The binder covered a patch of thiamine pyrophosphokinase from Mytilus where a helix, presenting both nonpolar and charged side chains, lay beside an exposed strand edge. The binder was a 63-residue miniprotein. All structures and binding changes described here came from computational prediction, not from experiment.

Target sequence: MAQLLEPLRILESNNSKCIIVMLNRPLYPDMKLIRFLWNKSVFKLSVDGGTNELYDNLSQNDECYIPDLISGDFDSLRPGVKEFFENKGVEIVSTPDQNYTDFTKALQLLAENMKLIKMNASCVIVLGAFGGRLDQIFANIDTLFHFEFSIPIYLMSESNLAVLLKEGSYKISVKSSFRDDWCGMVPMGEPCESVSTTGLKWNLNKQRLKFGELISTSNTFESGQTESVEIETDKPLLWTMGYSQF

Starting binder: PSVLERHIAKIRERYSGFDEIVVSPDPKSDTIVIIRVILYADGEVLVIIKYRLDLDDGKLTLY

Predicted structure:
Amino acid sequence: MAQLLEPLRILESNNSKCIIVMLNRPLYPDMKLIRFLWNKSVFKLSVDGGTNELYDNLSQNDECYIPDLISGDFDSLRPGVKEFFENKGVEIVSTPDQNYTDFTKALQLLAENMKLIKMNASCVIVLGAFGGRLDQIFANIDTLFHFEFSIPIYLMSESNLAVLLKEGSYKISVKSSFRDDWCGMVPMGEPCESVSTTGLKWNLNKQRLKFGELISTSNTFESGQTESVEIETDKPLLWTMGYSQF
Amino acid sequence: PSVLERHIAKIRERYSGFDEIVVSPDPKSDTIVIIRVILYADGEVLVIIKYRLDLDDGKLTLY
């Protein structure tokens, strides 16, 4: 039975709620999106230097981006910012392990708290995952391989959305006024020996995908009326698509 | 206690709210085990976290 994914529902429905993980990237490209999602989130985790970005935008705009949890090794978190959020009662958790990225450690903390966060959230939205250093973008994608949550984890910034599909069958709802016209399927881990799709302009039929042989980029939907894309894959496969900025 | 038993004890302490720990051998190696730490809600999987343990050097890593 295919797993249903609704990556753009969070932008469409007033009833959809999310969990936010805010990584250490400038907020400017996504400020309107961040403000919108912040108001729809039921739990907010900011990571190290990303917390400085929340503070700096608060001081400039007289708005309050108060997370529920701050994590990191605190090397890049300014002492004045840390003190400000401590005075607001924010829980601050040190994650000093240098063998993992701050994002990986943040997802470990989120996983430990999922029973307590057991709430009406339909997805985890990871902000600040794209842009800047390319190796960090790959590291953020790599993190998704280590975790399997009952709700999807979307990397979402700079009009790019990505989700890692584990092996299996998926139905991705793509009917949305926010939908852009491009999508891609990238075998970021092992080669995928058999990928099959429906709903795309260039569908795959038990197709091998492998870096250096064939990957699916600049794909698009079969028509403007396409409501869903079905994907079956034998290995983890990164789905990526565009969406309209606010 | 074995290397495996010590790491399972540490995992159980860290994830004390989790329901199940499943240890499987890696089919490609005689010295590697895969450890899945599983949380359920209402009979369905809520979270799975995977670790790789090398029994020779005792190194535990996210997998």

Initially, binder Leu46 and Ile48 paired through their backbones with target Ser150 and Glu148. Binder Phe18, Leu39, Val47 and Ile49 lay against the target helix around Ala111, Met114 and Lys115, while Arg14 formed a salt bridge with target Glu112. Each round altered the parent sequence, meaning the best binder so far, and was judged against it. Residues numbered 100 or above belong to the target.

## Round 1

Tyr15→Trp/Arg52→Gln changed a loop tyrosine resting on target Glu112 and a strand arginine with no lasting target contact. In this binder, the pair had essentially no effect on predicted binding, and the parent was kept. Trp15 reached both Gln108 and Glu112, and Lys50 gained a salt bridge with Glu148. These gains may have been offset by lost packing at Ile48 and Ile49 and the loss of Tyr51's hydrogen bond to Gln108.

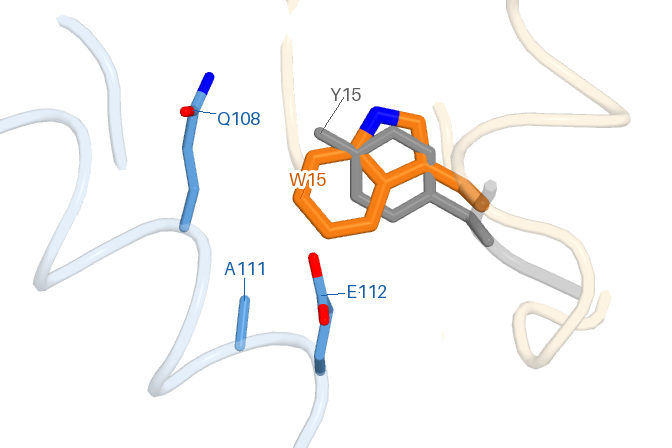
Tyr15→Trp near target Gln108, Ala111 and Glu112, with the old side chain gray, the new one orange and target residues blue. The close-ups each come from a single predicted structure, whose polar contacts are dashed; the discussion ignores those that don't recur across predictions.

## Round 2

Ile48→Val/Tyr51→Arg altered the binder's pairing strand, where Ile48 both hydrogen-bonded and packed with target Glu148, and Tyr51 bonded to Gln108. Predicted binding was impaired. The variant could not be placed reliably on the target. Valine's smaller surface or arginine's added charge could have been responsible.

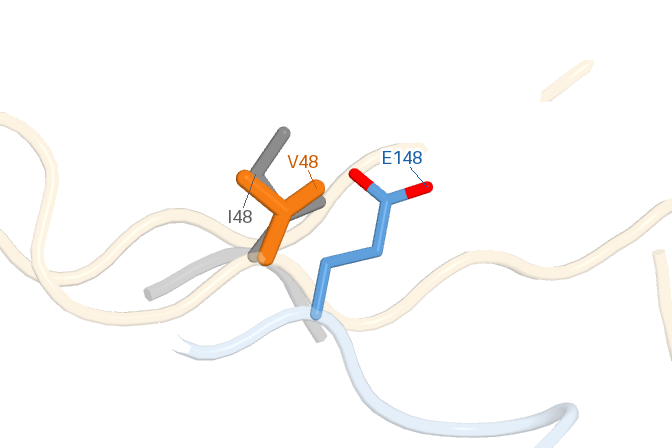
Ile48→Val beside target Glu148.

## Round 3

Ile49→His/Tyr51→Asn replaced the residues touching target Ala111 and Gln108, respectively. Predicted affinity went down sharply, and no dependable complex emerged. A polar ring probably suited the nonpolar surface at Ala111 poorly, although removing the tyrosine may also have mattered.

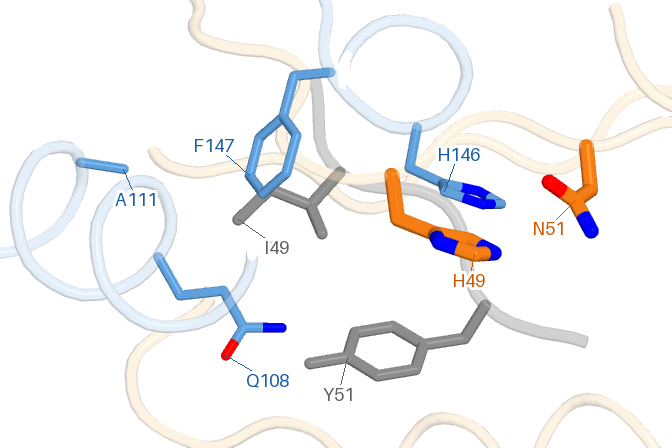
Ile49→His/Tyr51→Asn with target Gln108, Ala111, His146 and Phe147.

## Round 4

Tyr40→Leu/Asp57→Thr changed a strand residue and a loop residue, neither in steady contact with the target. Together they improved predicted binding, and the variant became the parent. The Leu40 backbone bonded to target Lys115 and binder Lys28 formed a salt bridge with Glu190, while Ile49 left Ala111. Neither new side chain engaged the target, suggesting an indirect adjustment in how the binder sat.

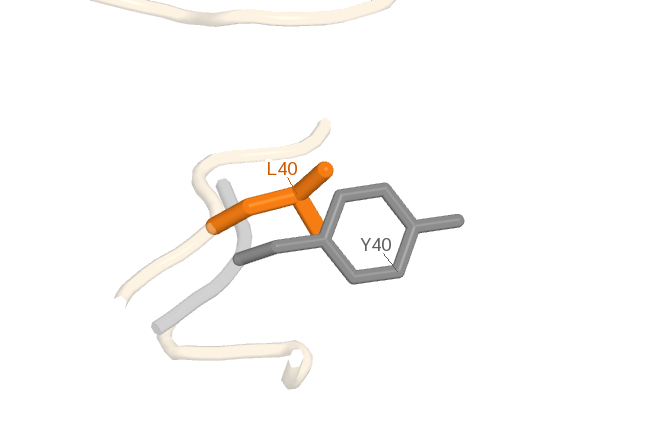
Tyr40→Leu, with no target residue close enough to draw.

## Round 5

Ile48→Tyr/Leu62→Phe placed aromatic rings at two contact positions. Ile48 had paired with target Glu148, while Leu62 had lain against Tyr100 and His146, its backbone bonded to Tyr100. Modelled binding was severely impaired, and the binder's position became uncertain. Either rigid ring may have fitted badly where a branched aliphatic side chain had sat.

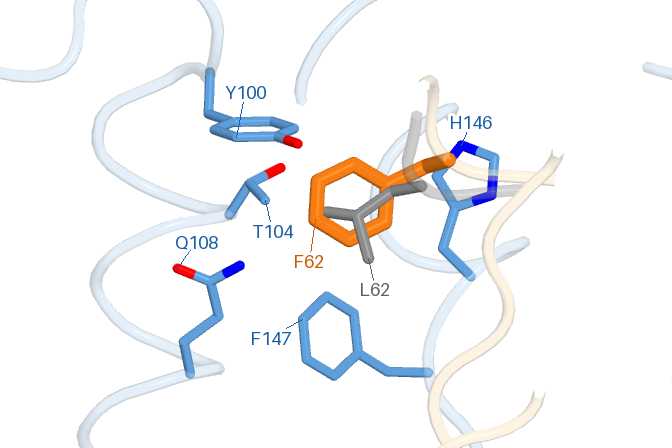
Leu62→Phe among target Tyr100, Thr104, Gln108, His146 and Phe147.

## Round 6

Leu46→Gln/Tyr63→Leu changed a leucine that covered target Met114 and paired with Ser150, along with the terminal tyrosine, whose backbone bonded to His146. Computed affinity fell steeply, with no well-defined binding mode. Glutamine's amide was plausibly a poor partner for methionine, though the missing tyrosine ring could have contributed.

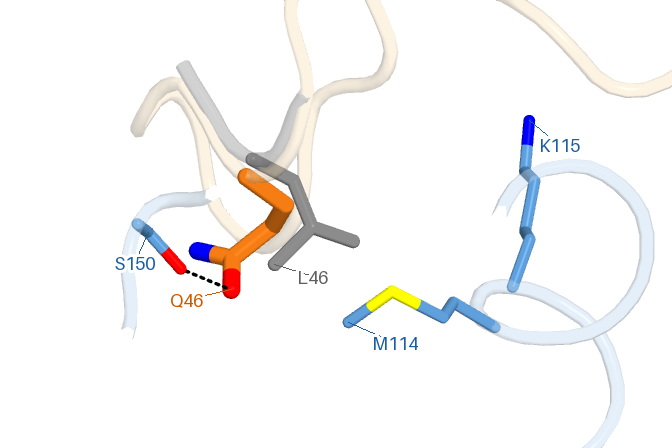
Leu46→Gln near target Met114, Lys115 and Ser150.

## Round 7

In Val45→Leu/Leu46→Phe/Tyr51→Ser, the original residues had grazed target Ser150, covered Met114 and bonded to Gln108, respectively. The combination greatly impaired predicted binding and gave no trustworthy placement. Phenylalanine kept position 46 hydrophobic, hinting that shape also mattered there, but the other substitutions clouded that inference.

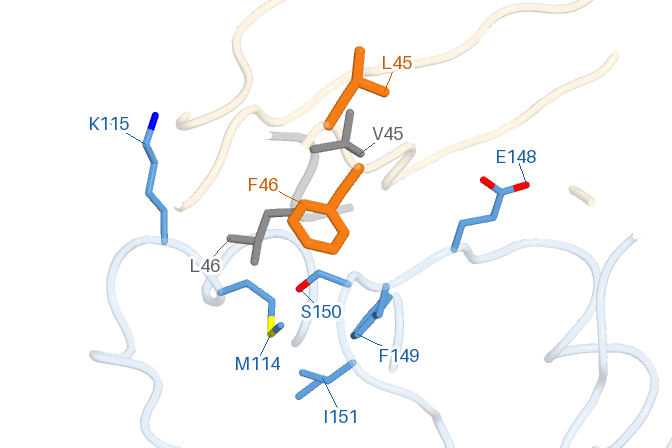
Val45→Leu/Leu46→Phe laid onto the parent's pose, near target Met114, Lys115 and Glu148 through Ile151.

## Round 8

Leu46→Gly/Leu62→Arg replaced the leucines lying on target Met114 and on Tyr100 and His146. Binding was predicted to be heavily impaired, and the complex was left unresolved. Glycine offers no side chain and favors strands poorly, while arginine brings charge to an aromatic surface, so either could have been costly.

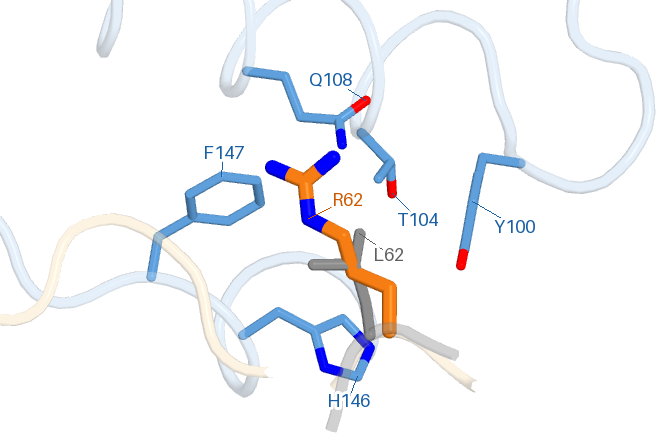
Leu62→Arg laid onto the parent's pose, near target Tyr100, Gln108 and His146.

## Round 9

Ser16→Pro/Val45→Pro/Thr61→Gln involved a loop serine without steady contacts and strand residues that only brushed target Ser150 and Tyr100. Predicted affinity went up, and all three substitutions were carried forward. The new residues remained equally peripheral. Leu46 gained packing on Lys115, whereas Arg14 lost a hydrogen bond to Gln108 and Tyr15 left Glu112. The prolines may have stiffened the backbone favorably, but the contacts did not clearly explain the gain.

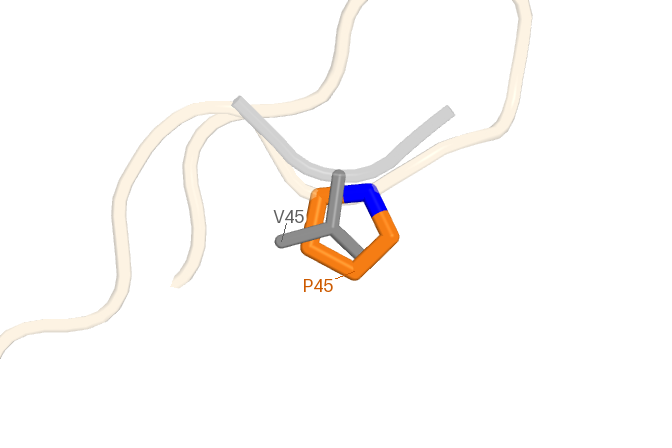
Val45→Pro, with no target residue within drawing range.

## Round 10

Leu46→Gly/Ile49→Leu removed the side chain spanning target Met114 and Lys115 and reshaped the one now touching Phe147. The pair strongly impaired modelled binding, leaving no credible docked structure. Losing the leucine at 46 was the more drastic change, although even an isomer at 49 might have disturbed packing.

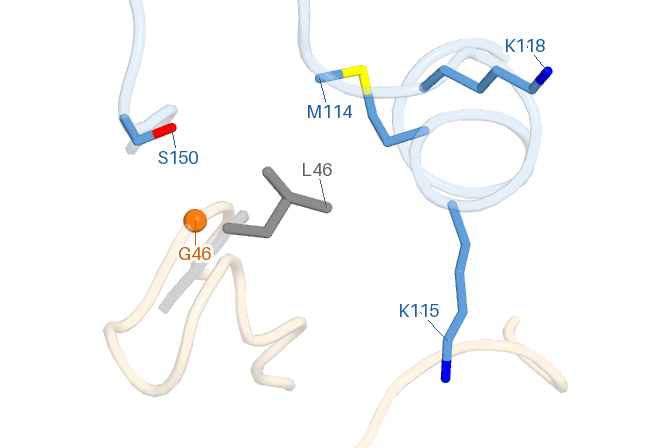
Leu46→Gly beside target Met114, Lys115, Lys118 and Ser150.

## Round 11

Ile48→Gln/Leu62→Asn put amides in place of the side chains resting on target Glu148 and on Tyr100 and His146. Predicted binding was much weaker, and the binder's orientation was unsettled. With the earlier variants, this suggested that these positions depended on both nonpolar character and fit, though neither was tested alone.

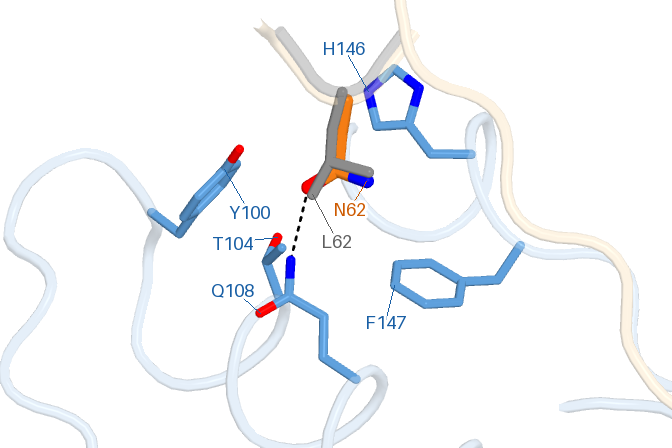
Leu62→Asn near target Tyr100, Gln108 and His146.

## Round 12

Leu39→Lys/Tyr63→Phe changed the leucine packed against target Lys115 and the tyrosine whose backbone bonded to His146. Expected affinity dropped sharply. Phe63 kept that bond, but Lys39 merely skimmed Ala111 and Met114, and both Leu40 and Leu46 lost hold of Lys115. The likelier cause was the new lysine, which set a like charge beside Lys115 where leucine had covered its hydrocarbon stem.

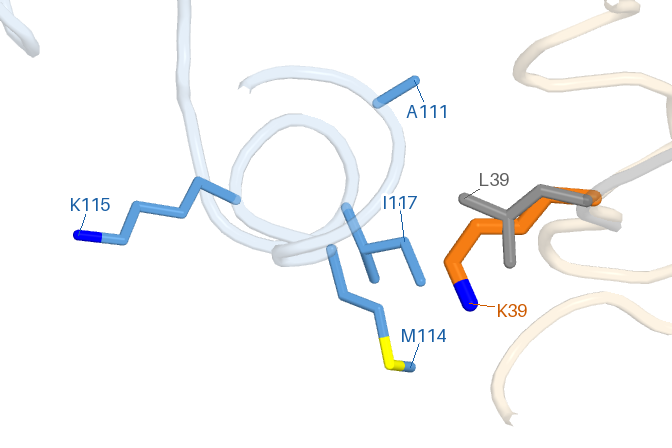
Leu39→Lys near target Ala111, Met114, Lys115 and Ile117.

## Round 13

His7→Asn/Ala41→Glu altered a helix position and a strand position, both without persistent target contacts. These substitutions improved computed binding and entered the parent sequence. Neither made a steady contact, but Tyr15, Ile49 and Leu62 regained packing on target Glu112, Ala111 and Gln108, respectively, while Asp19 lost a salt bridge to Lys115. Glu41 may have complemented the nearby target lysines at a distance, although no direct pairing appeared.

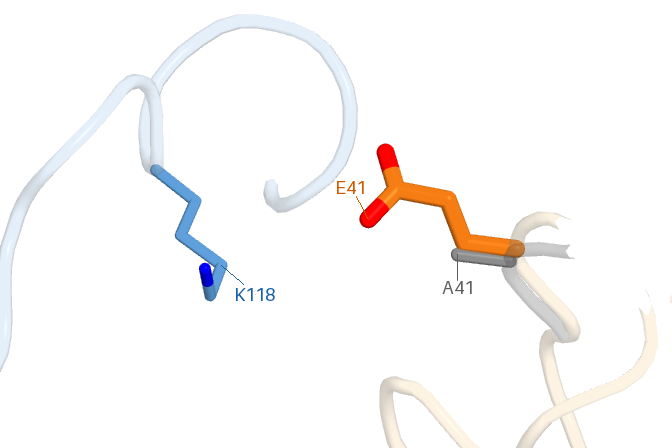
Ala41→Glu near target Lys118.

## Round 14

Pro1→Met/Ser2→Thr/Ala9→Gln changed the binder's N-terminus and helix at positions that did not engage the target. Predicted binding was preserved, and the parent was retained. The new residues also stayed off the interface, which probably explained the tolerance.

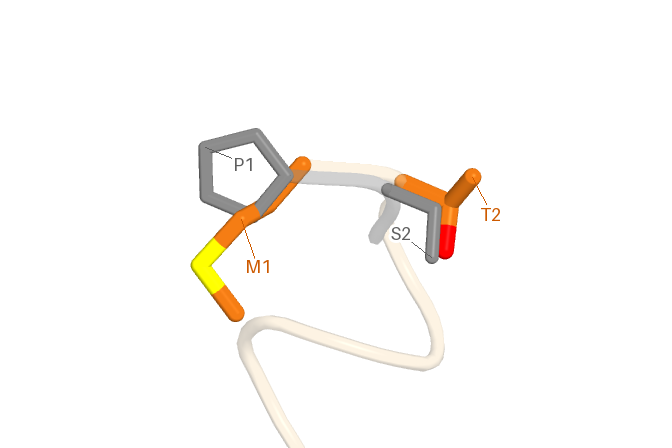
Pro1→Met/Ser2→Thr, with no target residue near enough to show.

## Round 15

In Tyr15→Trp/Leu46→Val, the tyrosine had bonded to target Gln108 and rested on Glu112, while the leucine had spanned Met114, Lys115 and Lys118. Modelled affinity went down substantially. Trp15 touched Gln108, Ala111 and Glu112, but Phe18, Val47 and Ile49 all left Ala111. Val46 kept its backbone pairing with Ser150 yet no longer reached the helix. Because Trp15 had been tolerated in round 1, albeit in an earlier parent, the shorter valine was the stronger suspect.

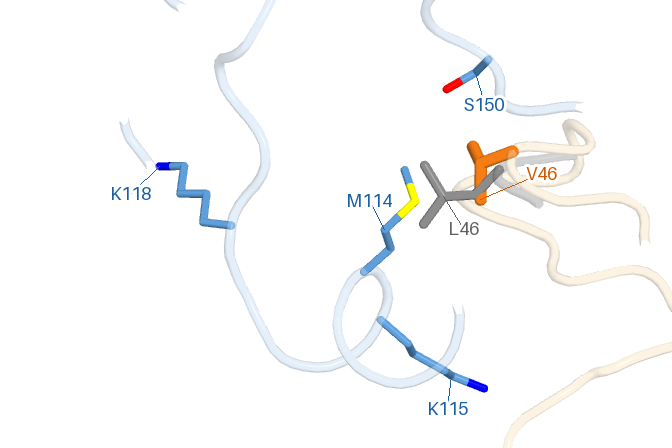
Leu46→Val with target Met114, Lys115, Lys118 and Ser150.

## Round 16

Ser24→Thr/Arg52→Gln changed two strand residues lacking stable contact with the target. The pair left predicted binding about the same and was not adopted. Neither new residue joined the interface, and Leu62 lost its packing on Gln108, apparently at little cost.

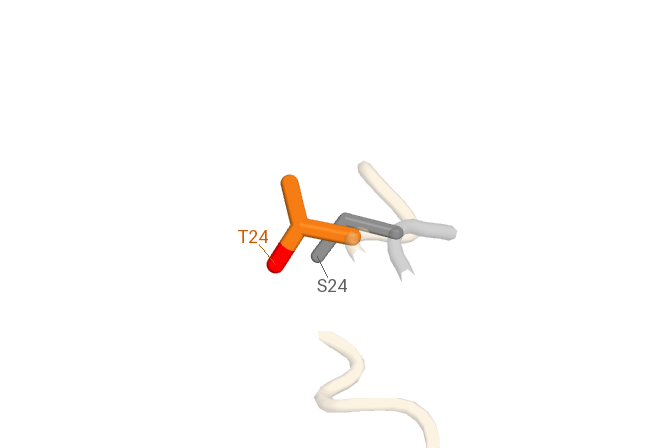
Ser24→Thr, with no target residue close enough to include.

## Round 17

Asp19→Thr/Ile49→Glu replaced an aspartate in marginal contact with target Lys115 and the isoleucine lying on Ala111 and Phe147. Computed binding was severely impaired, and no reliable arrangement was found. Burying a carboxylate against those nonpolar residues would be costly, making Glu49 the more probable cause.

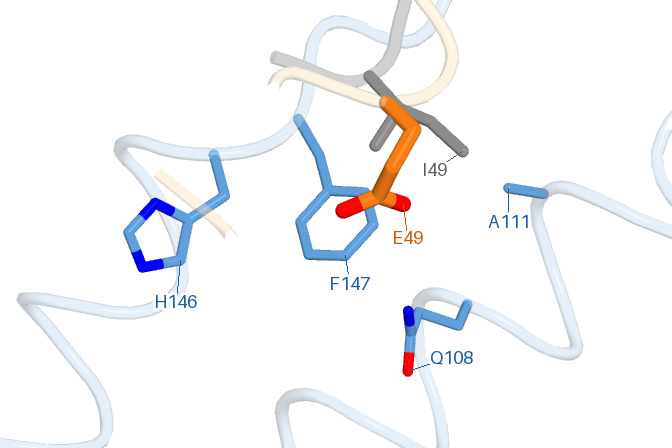
Ile49→Glu laid onto the parent's pose, near target Gln108, Ala111, His146 and Phe147.

## Round 18

Arg14→Ser/Tyr15→Met changed the arginine salt-bridged to target Glu112 and the tyrosine contacting Gln108 and Glu112. Predicted affinity fell by a wide margin. Ser14 hardly reached Glu112, and Met15 packed on it without bonding to Gln108. Phe18 gained contact with Glu112 and Asp19 paired with Lys115, but Leu46, Ile48 and Ile49 each lost some packing. Removing the polar anchors may have shifted the binder along the helix.

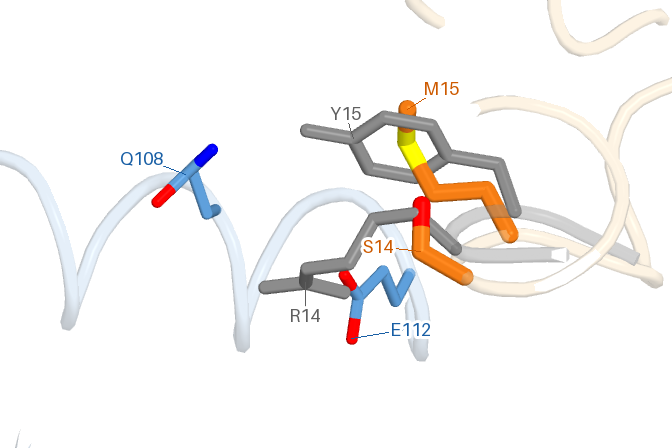
Arg14→Ser/Tyr15→Met beside target Gln108 and Glu112.

## The resulting binder

The best design was the round 13 variant, carrying His7→Asn/Ser16→Pro/Tyr40→Leu/Ala41→Glu/Val45→Pro/Asp57→Thr/Thr61→Gln. It was predicted to bind far better than the starting binder, and its interface was modelled with confidence.

Final binder: PSVLERNIAKIRERYPGFDEIVVSPDPKSDTIVIIRVILLEDGEPLVIIKYRLDLDTGKLQLY

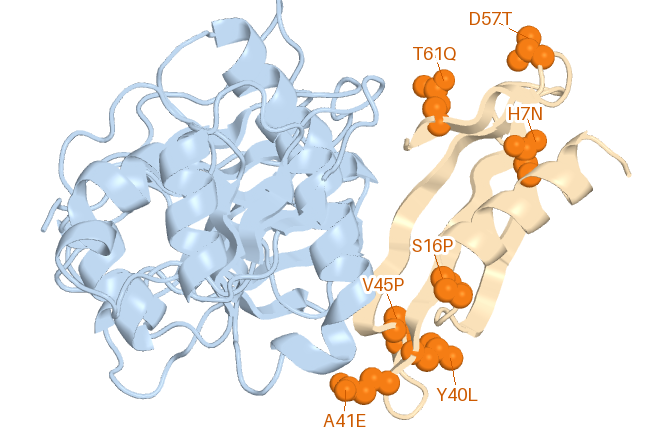
The final complex, with the target pale blue, the binder pale orange and side chains that differ from the start as orange spheres.

The predictions favored a binder strand paired along the target's edge, with the backbones of Leu46, Ile48 and Lys50 bonded to Ser150, Glu148 and His146. That strand also needed well-fitted aliphatic side chains: leucine at 46 to reach Met114 and the stems of Lys115 and Lys118, and isoleucines at 48 against Glu148 and at 49 against Ala111 and Phe147. Binder Val47 and Phe18 added nonpolar cover over Ala111, Leu39 lay on Lys115, and Leu62 fitted against Tyr100 and His146. Around this core, the models favored arginine at 14 for target Glu112 and an aromatic residue at 15, with Lys28 reaching Glu190.

The predictions argued against polar or charged residues in the core, a positive charge at 39, and changes of size or branching at 46, 48, 49 and 62. Variants replacing Tyr51 or Tyr63 also fared poorly. Because substitutions always came in groups, these individual preferences remained inferences. Every predicted gain came from changing positions with little or no target contact while leaving the central side chains intact.